Biochemist: The target is a bacterial group 1 truncated hemoglobin: MSLYSEIGGDAAVSVAVDIFYRKVLLDDRINRFFEGVDMEKQAAKQKAFLTMAFGGPHNYTGEDMRRGHAHLVKMGLNDSHFDAVMEHIGATLKELNVPDHLIAQAAAIAESTRNDVLGK

The starting binder is: SPDEDSFFPIDWLWAPLYNIFLILRYMARQGGRGARRLARASPAGRRRLLRRLRREALSQMTREEIERESREMQQEFRRILEEHRRRRRR

The predicted pose of the binder on its target:
Amino acid sequence: MSLYSEIGGDAAVSVAVDIFYRKVLLDDRINRFFEGVDMEKQAAKQKAFLTMAFGGPHNYTGEDMRRGHAHLVKMGLNDSHFDAVMEHIGATLKELNVPDHLIAQAAAIAESTRNDVLGK
Amino acid sequence: SPDEDSFFPIDWLWAPLYNIFLILRYMARQGGRGARRLARASPAGRRRLLRRLRREALSQMTREEIERESREMQQEFRRILEEHRRRRRR
């Protein structure tokens, strides 16, 4: 049985997102990277991103992830903040009663983005 | 700089969660082949494999699917952020 099925599939994603962002917003080490988000500007950027993705290569790449986080890196986003996010991912999945070995798989997936998120 | 306005909503600090579920859903559709490849990969190879799996997963989705999922996640974050801001006001 896959991790996706064991955590309840698409329904559990919504619950996991809720738990995760509540933890992140309460964490003063990292919440400044989340609190200032302008949701109308975000929606406009999503529309622009989709137009670009379907007007050219149809993939989401490490280069796109680097561009999407460059502003945060200029604000000082670094390994300690990424580590804090990793802690909250683990805590979220533990709160959802995901077995530890599956949490480790999820952590490996998240860890694969570190260098692109931090511009390394 | 012009790149500050090119912020992509799918990959920001909730990209780890989206990447997790995107890749897991894709691997489930592939019948376990991805999990076997991950089990055999070195740490560096695992990172490269996971980036490839993410790219493959996105390539299997329509524009409408990606837009819907991104919109749903943004709306959930908007709701949580607004609750957080209300609790922080005096």
């Amino acid at each position: 049985m896959s991790l996706y099925s064991e955590i309840g599939g698409d329904a559990a994603v919504s619950v996991a997102v809720d738990i995760f962002y509540r933890k992140v917003l309460l964490d003063d080490r990292i919440n400044r990277f989340f609190e200032g988000v302008d949701m109308e500007k975000q929606a406009a950027k999503q529309k622009a991103f989709l137009t670009m993705a379907f007007g050219g290569p149809h993939n989401y790449t490490g280069e796109d992830m680097r561009r999407g986080h460059a502003h945060l890196v200029k604000m000082g986003l670094n390994d300690s903040h990424f580590d804090a996010v990793m802690e909250h991912i683990g805590a979220t999945l533990k709160e959802l009663n995901v077995p530890d070995h599956l949490i480790a798989q999820a952590a490996a997936i998240a860890e694969s983005t570190r260098n692109d998120v931090l511009g390394k | 700089s012009p790149d500050e306005d090119s912020f992509f909503p799918i990959d920001w600090l909730w990209a780890p969660l989206y990447n997790i579920f995107l890749i897991l859903r894709y691997m489930a559709r592939q019948g376990g082949r991805g999990a076997r490849r991950l089990a055999r990969a070195s740490p560096a190879g695992r990172r490269r494999l996971l980036r490839r799996l993410r790219r493959e997963a996105l390539s299997q989705m329509t524009r409408e699917e990606i837009e819907r999922e991104s919109r749903e996640m943004q709306q959930e974050f908007r709701r949580i952020l607004e609750e957080h801001r209300r609790r922080r006001r005096r």

Structural biologist: Every structure and binding outcome here is a computed prediction, not an assay result.

Biochemist: Any binding penalty from valine in place of Trp14 and phenylalanine in place of Asn19 in the binder's first helix?

Structural biologist: Yes, a large predicted penalty. Trp14 rests against the target's Tyr21, while Asn19 only grazes the target. The mutant cannot be placed reliably, so lost aromatic packing and crowding at position 19 are only possible explanations.

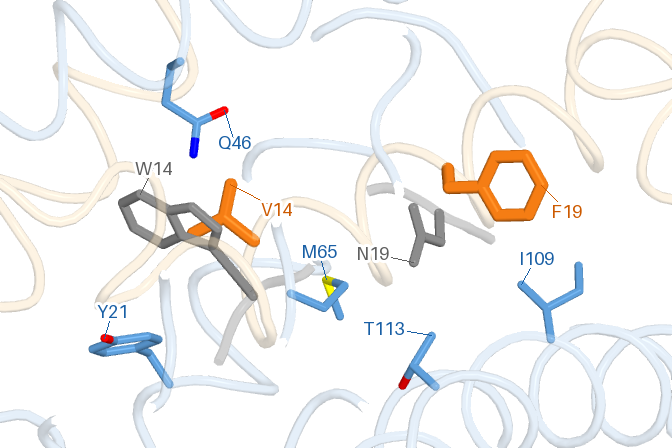
Valine in place of Trp14 and phenylalanine in place of Asn19, with old side chains gray, new ones orange, and target residues including Tyr21 and Ile109 blue. In every panel, a dashed line is a polar contact in that particular model; the text follows the consensus of the predictions, so the two can differ.

Biochemist: Tell me whether valine in place of Ile10, threonine in place of Asp11, glutamine in place of Ala35 and alanine in place of Arg55 affect binding.

Structural biologist: They seem to: predicted binding improves greatly. Position 11 gives up the target's Tyr60, which Ala55 now meets along with Pro57; Val10 and Gln35 touch little. The binder's Arg51 and Arg54 gain salt bridges to the target's Asp116 and Asp64, so the benefit may be indirect. All four edits carry forward.

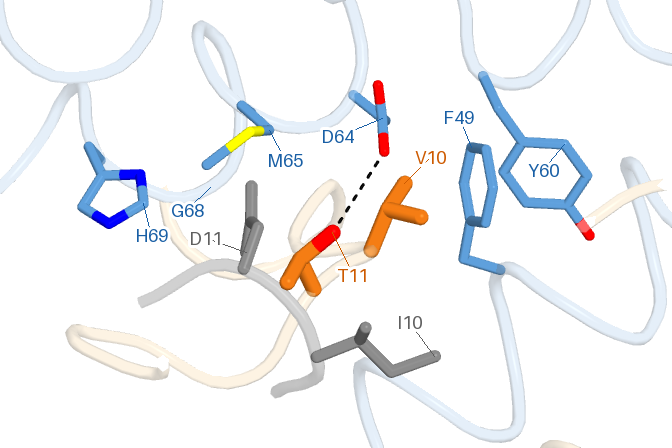
Threonine in place of Asp11 and valine in place of Ile10, with the target's Phe49, Tyr60 and His69.

Biochemist: Classify glutamine in place of Ser6, leucine in place of Ile20, tryptophan in place of Phe21 and glutamate in place of Ser59: enhancing, neutral or detrimental?

Structural biologist: Strongly detrimental to predicted affinity. Leu20 trades the target's Ile109 and Ala110 for Leu93. Trp21 hydrogen-bonds to the target's Gly9 backbone but loses Ala16, and positions 6 and 59 disengage. These hydrophobic patches may be sensitive to side-chain shape.

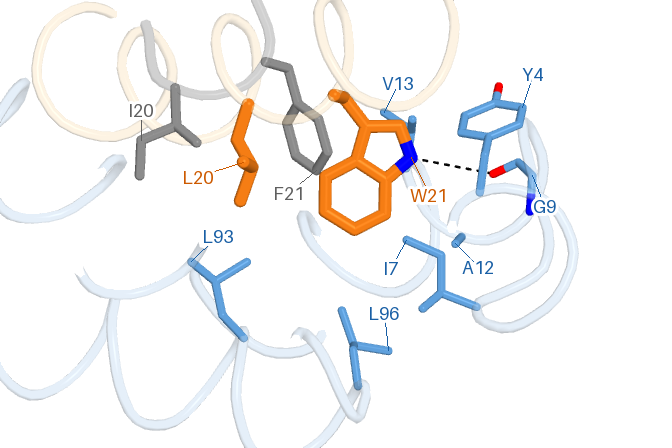
Tryptophan in place of Phe21 and leucine in place of Ile20, with the target's Tyr4, Gly9 and Leu93.

Biochemist: Tag the mutant with glutamate in place of Leu58 and arginine in place of His84: better, worse or tie?

Structural biologist: Far worse in the model, with no dependable binding arrangement. Leu58 lies against the target's Tyr60; His84 touches its Leu25 and hydrogen-bonds to Glu35. Putting charges beside those nonpolar surfaces could be costly.

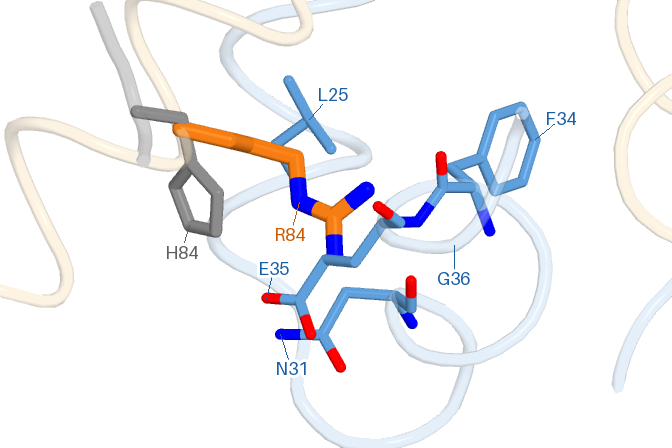
Arginine in place of His84, overlaid on the earlier pose, with the target's Leu25 and Glu35.

Biochemist: Which way does affinity move with leucine in place of Thr11, valine in place of Phe21, tyrosine in place of Arg51 and tryptophan in place of Thr62?

Structural biologist: Sharply downward, by prediction, and the mutant's placement is uncertain. Both threonines are peripheral, but Phe21 covers the target's Tyr4, Ile7, Ala12, Val13 and Ala16. Valine probably cannot span that patch, and tyrosine cannot reproduce Arg51's salt bridge to the target's Asp116.

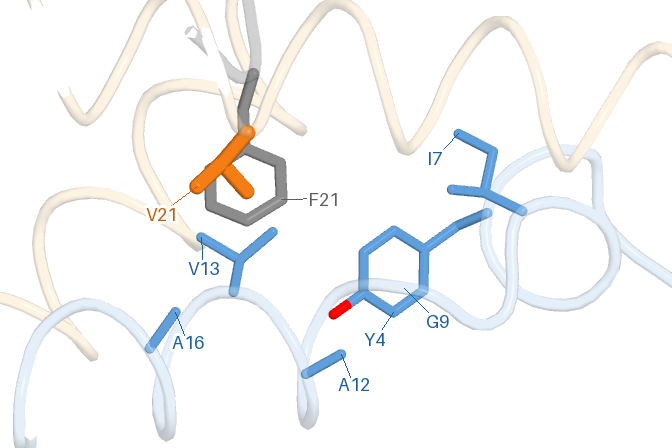
Valine in place of Phe21, with the target's Ile7, Val13 and Ala16.

Biochemist: Any penalty from aspartate in place of Phe7 and isoleucine in place of Phe77?

Structural biologist: Yes, a heavy one is predicted. Position 7 only brushes the target either way. Phe77, in the fourth helix, reaches the target's Tyr21, Leu25, Phe34 and Met39, whereas isoleucine keeps just Tyr21 and Met39. An underfilled hydrophobic site is a plausible cause.

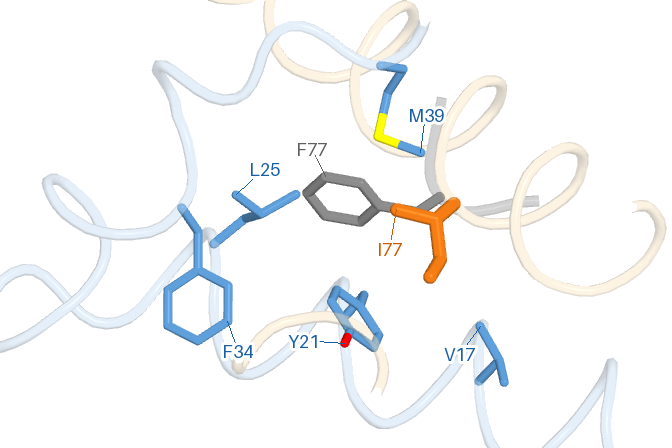
Isoleucine in place of Phe77, with the target's Tyr21, Leu25, Phe34 and Met39.

Biochemist: Tell me whether valine in place of Leu13 and leucine in place of Arg79 affect binding.

Structural biologist: Apparently so: modelled binding improves. The binder shifts, and position 13 moves from the target's Leu72 to Phe20 and Phe34, while the binder's Phe7 picks up the target's His71 and Leu72. Position 79 has no lasting contact either way. The shorter valine may let the first helix settle differently. Both edits are kept.

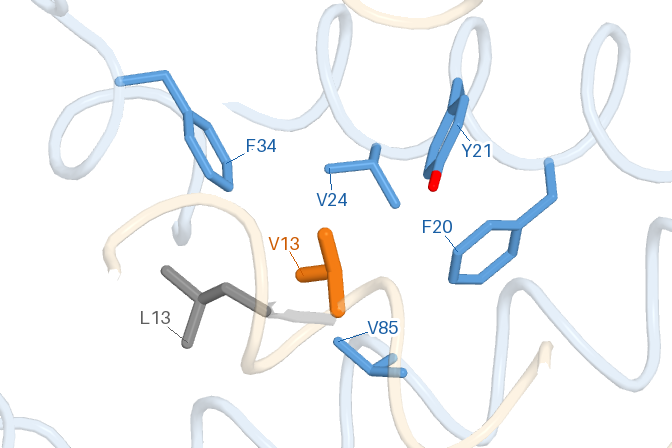
Valine in place of Leu13, with the old binder overlaid on the new pose, near the target's Phe20 and Phe34.

Biochemist: How would you classify tryptophan in place of Ala55, tyrosine in place of Ile66, tryptophan in place of Glu83 and histidine in place of Arg88?

Structural biologist: Highly detrimental, the predictions say. Trp55 gains the target's Tyr60, but Tyr66 loses its Phe54, keeping only Leu50. Trp83 leans on the target's Arg22 where glutamate makes a salt bridge, and position 88 stays unengaged. The binder also shifts, perhaps to accommodate the added bulk.

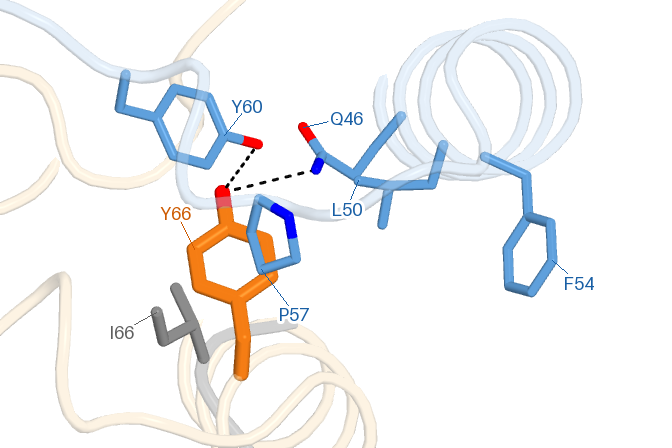
Tyrosine in place of Ile66, with the target's Leu50 and Phe54.

Biochemist: Better, worse or tie for alanine in place of Phe8, methionine in place of Gln74 and tryptophan in place of His84?

Structural biologist: Better, as computed. Loop position 8 trades the target's Lys45, Phe49 and Gly68 for Leu72, and neighboring Phe7 now reaches the target's Phe33. Met74 adds the target's Met39 and Gln42 to Ala43 and Gln46. Where His84 by now only skims the surface, tryptophan lies against the target's Leu25, Asn31 and Glu35 and hydrogen-bonds to Leu25's backbone. A less bulky loop and broader helix packing could both help. This becomes the best design so far.

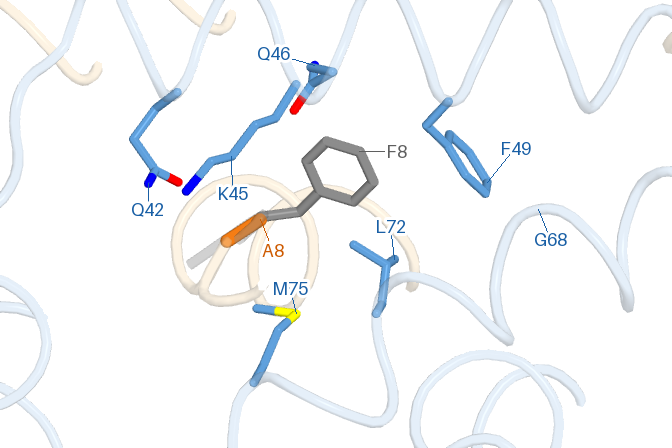
Alanine in place of Phe8, with the target's Lys45, Phe49 and Leu72.

Biochemist: Where does affinity go with leucine in place of Pro9, tyrosine in place of Trp12 and phenylalanine in place of Leu50?

Structural biologist: Steeply downward in the prediction. Leu9 and Phe50 keep their target partners and add others, so their contacts don't explain it. Tyr12 finds new partners too, but abandons the target's Val117 and Leu118, which may need tryptophan's broader ring. The binder's Phe7 also leaves the target's Phe33 and Met75.

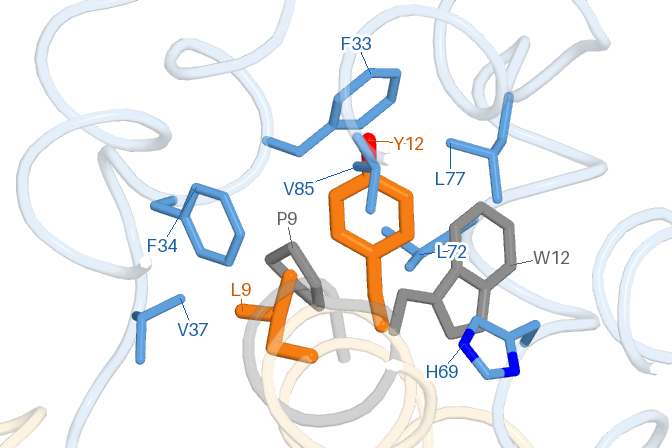
Tyrosine in place of Trp12 and leucine in place of Pro9, with the target's Phe34, His69 and Leu77.

Biochemist: Any penalty from phenylalanine in place of Asp5, tryptophan in place of Phe7 and arginine in place of Glu76?

Structural biologist: Yes, a large one in the model. Positions 5 and 7 lose their backbone hydrogen bonds to the target's Lys45, and Trp7 moves from the target's Phe33 and Met75 to Lys45, Phe49 and Gly68. Arg76 removes a like-charge pairing with the target's Asp18, but the displaced loop may matter more.

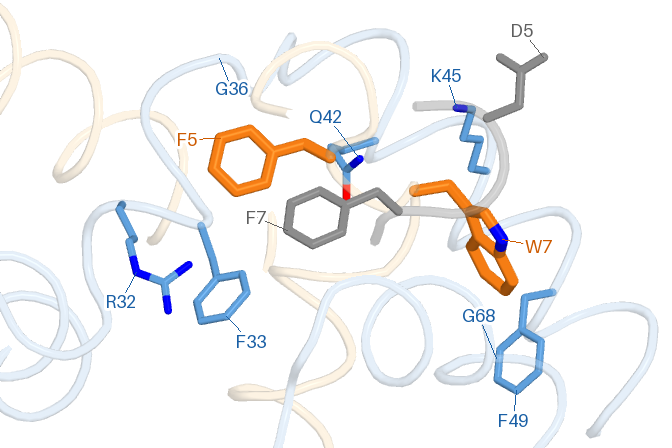
Tryptophan in place of Phe7 and phenylalanine in place of Asp5, with the old binder overlaid on the new pose, near the target's Phe33 and Lys45.

Biochemist: Tell me whether binding changes with methionine in place of Pro9, Leu17 and Arg88, plus phenylalanine in place of Met74.

Structural biologist: It seems to: predicted binding weakens greatly. Phe74 keeps the same partners, but on the target Met9 loses Phe33, Met17 loses Val17, and Met88 forfeits a salt bridge to Glu35. The binder's loop rearranges too, possibly because proline's rigidity helps position it.

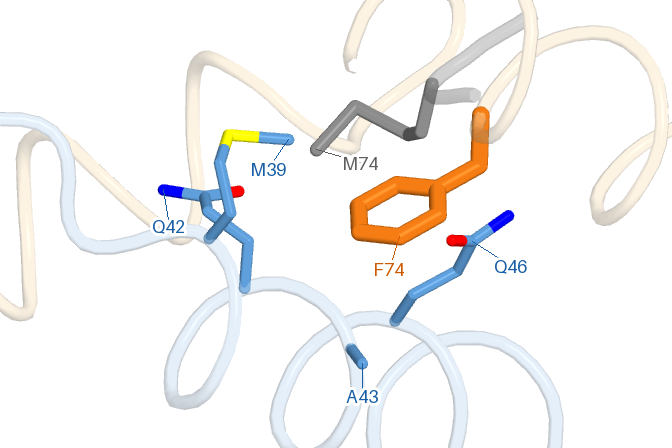
Phenylalanine in place of Met74, with the target's Met39, Gln42, Ala43 and Gln46.

Biochemist: Enhancing, neutral or detrimental: isoleucine in place of Val13, serine in place of Ala15 and tyrosine in place of Phe21?

Structural biologist: Detrimental to computed affinity. Ser15 hydrogen-bonds to the target's Tyr21, and the binder's new tyrosine adds the target's Tyr4. However, the binder shifts and Ile13 leaves the target's Phe34. Together with the earlier leucine, that hints at limited room at position 13.

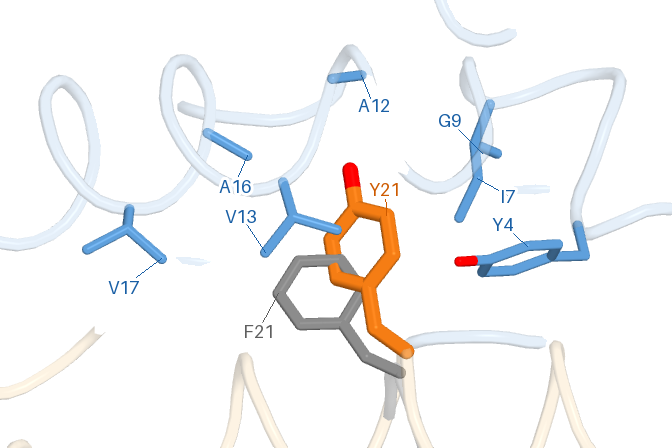
Tyrosine in place of Phe21, with the target's Tyr4, Ile7, Val13 and Ala16.

Biochemist: How do you tag just tryptophan in place of Phe7 and arginine in place of Glu76: better, worse or tie?

Structural biologist: Worse, by prediction. Arg76 forms a salt bridge with the target's Asp18, yet Trp7 again leaves the target's Phe33 and Met75, suggesting a poor fit. The drop is smaller than when Asp5 is also replaced, so aspartate appears preferable to phenylalanine there, at least alongside these edits.

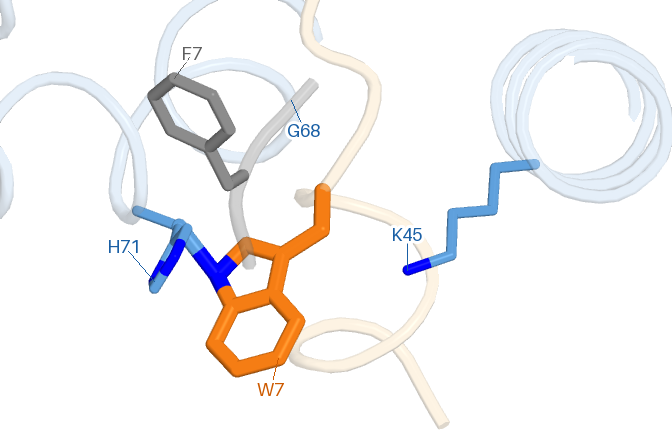
Tryptophan in place of Phe7, with the old binder overlaid on the new pose, near the target's Lys45 and Gly68.

Biochemist: Which direction does affinity take with leucine in place of Pro9, arginine in place of Trp12 and serine in place of Thr62?

Structural biologist: Far downward, as modelled. Leu9 adds the target's Met75 while the binder's Phe7 loses it, and the whole binder shifts. Arg12 gives up the target's Leu77 and Leu118, bringing charge to a hydrophobic patch that probably disfavors it. Position 62 contributes little contact either way.

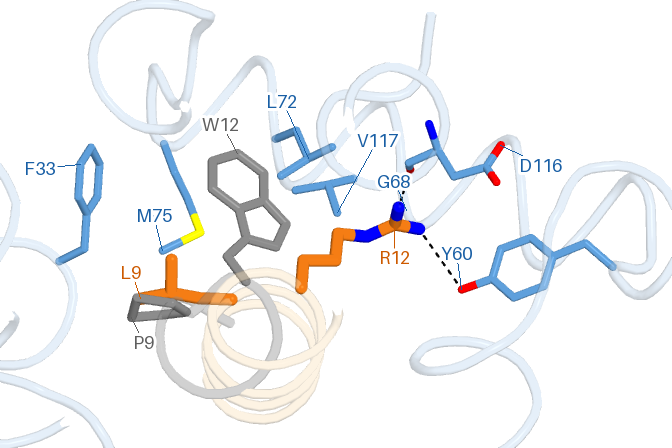
Arginine in place of Trp12 and leucine in place of Pro9, with the target's Phe33, Leu72 and Val117.

Biochemist: Any penalty from aspartate in place of Glu4, lysine in place of Pro16 and valine in place of Arg63?

Structural biologist: Yes, a large predicted one. Pro16 nestles among the target's Phe82, Ile89 and Ala110; lysine puts a charge among Phe82, Val85 and Ile89, which is likely unfavorable. Asp4 loses the backbone hydrogen bond to the target's Lys45, and Val63 hardly reaches its Phe54.

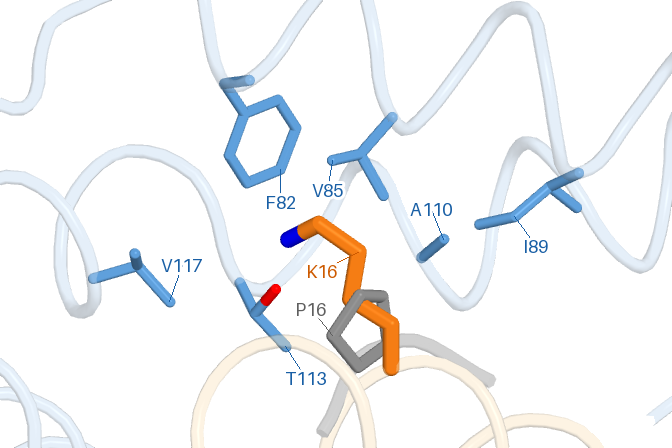
Lysine in place of Pro16, with the target's Phe82, Val85 and Ile89.

Biochemist: Which design is best overall, and what does this target want?

Structural biologist: The mutant that adds Ala8, Met74 and Trp84 to the earlier retained edits, predicted to bind far better than the start: SPDEDSFAPVTWVWAPLYNIFLILRYMARQGGRGQRRLARASPAGRRRLLRRLRAEALSQMTREEIERESREMMQEFRLILEEWRRRRRR

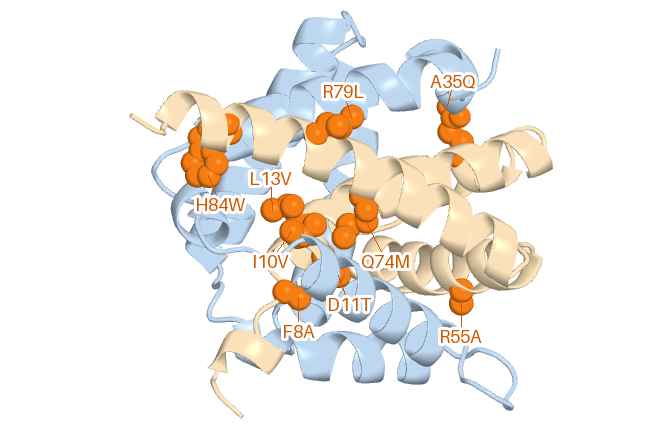
The final complex, with the target pale blue, the binder pale orange and side chains that differ from the start as orange spheres.

Structural biologist: The edits come in groups, so individual preferences remain inferences. The predictions favor a closely fitted, nonpolar first helix: Trp12 against the target's Leu77, Val117 and Leu118, compact Pro9 and Val13 at its Phe34, Pro16 and Ile20 around its Ile89, and Phe21 over its Ile7, Val13 and Ala16. The preceding loop does best with Phe7 at the target's Phe33 and Met75, a small residue at position 8, and backbone hydrogen bonds to the target's Gln42 and Lys45.

In the fourth helix, they favor hydrophobic Ile66 at the target's Leu50 and Phe54, Met74 and Phe77 around its Met39, and Trp84 at its Leu25, with Glu83 and Arg88 pairing with the target's Arg22 and Glu35. They disfavor charges in the hydrophobic patches, shrinking the aromatic anchors, and added bulk that displaces the loop, even when it brings new contacts.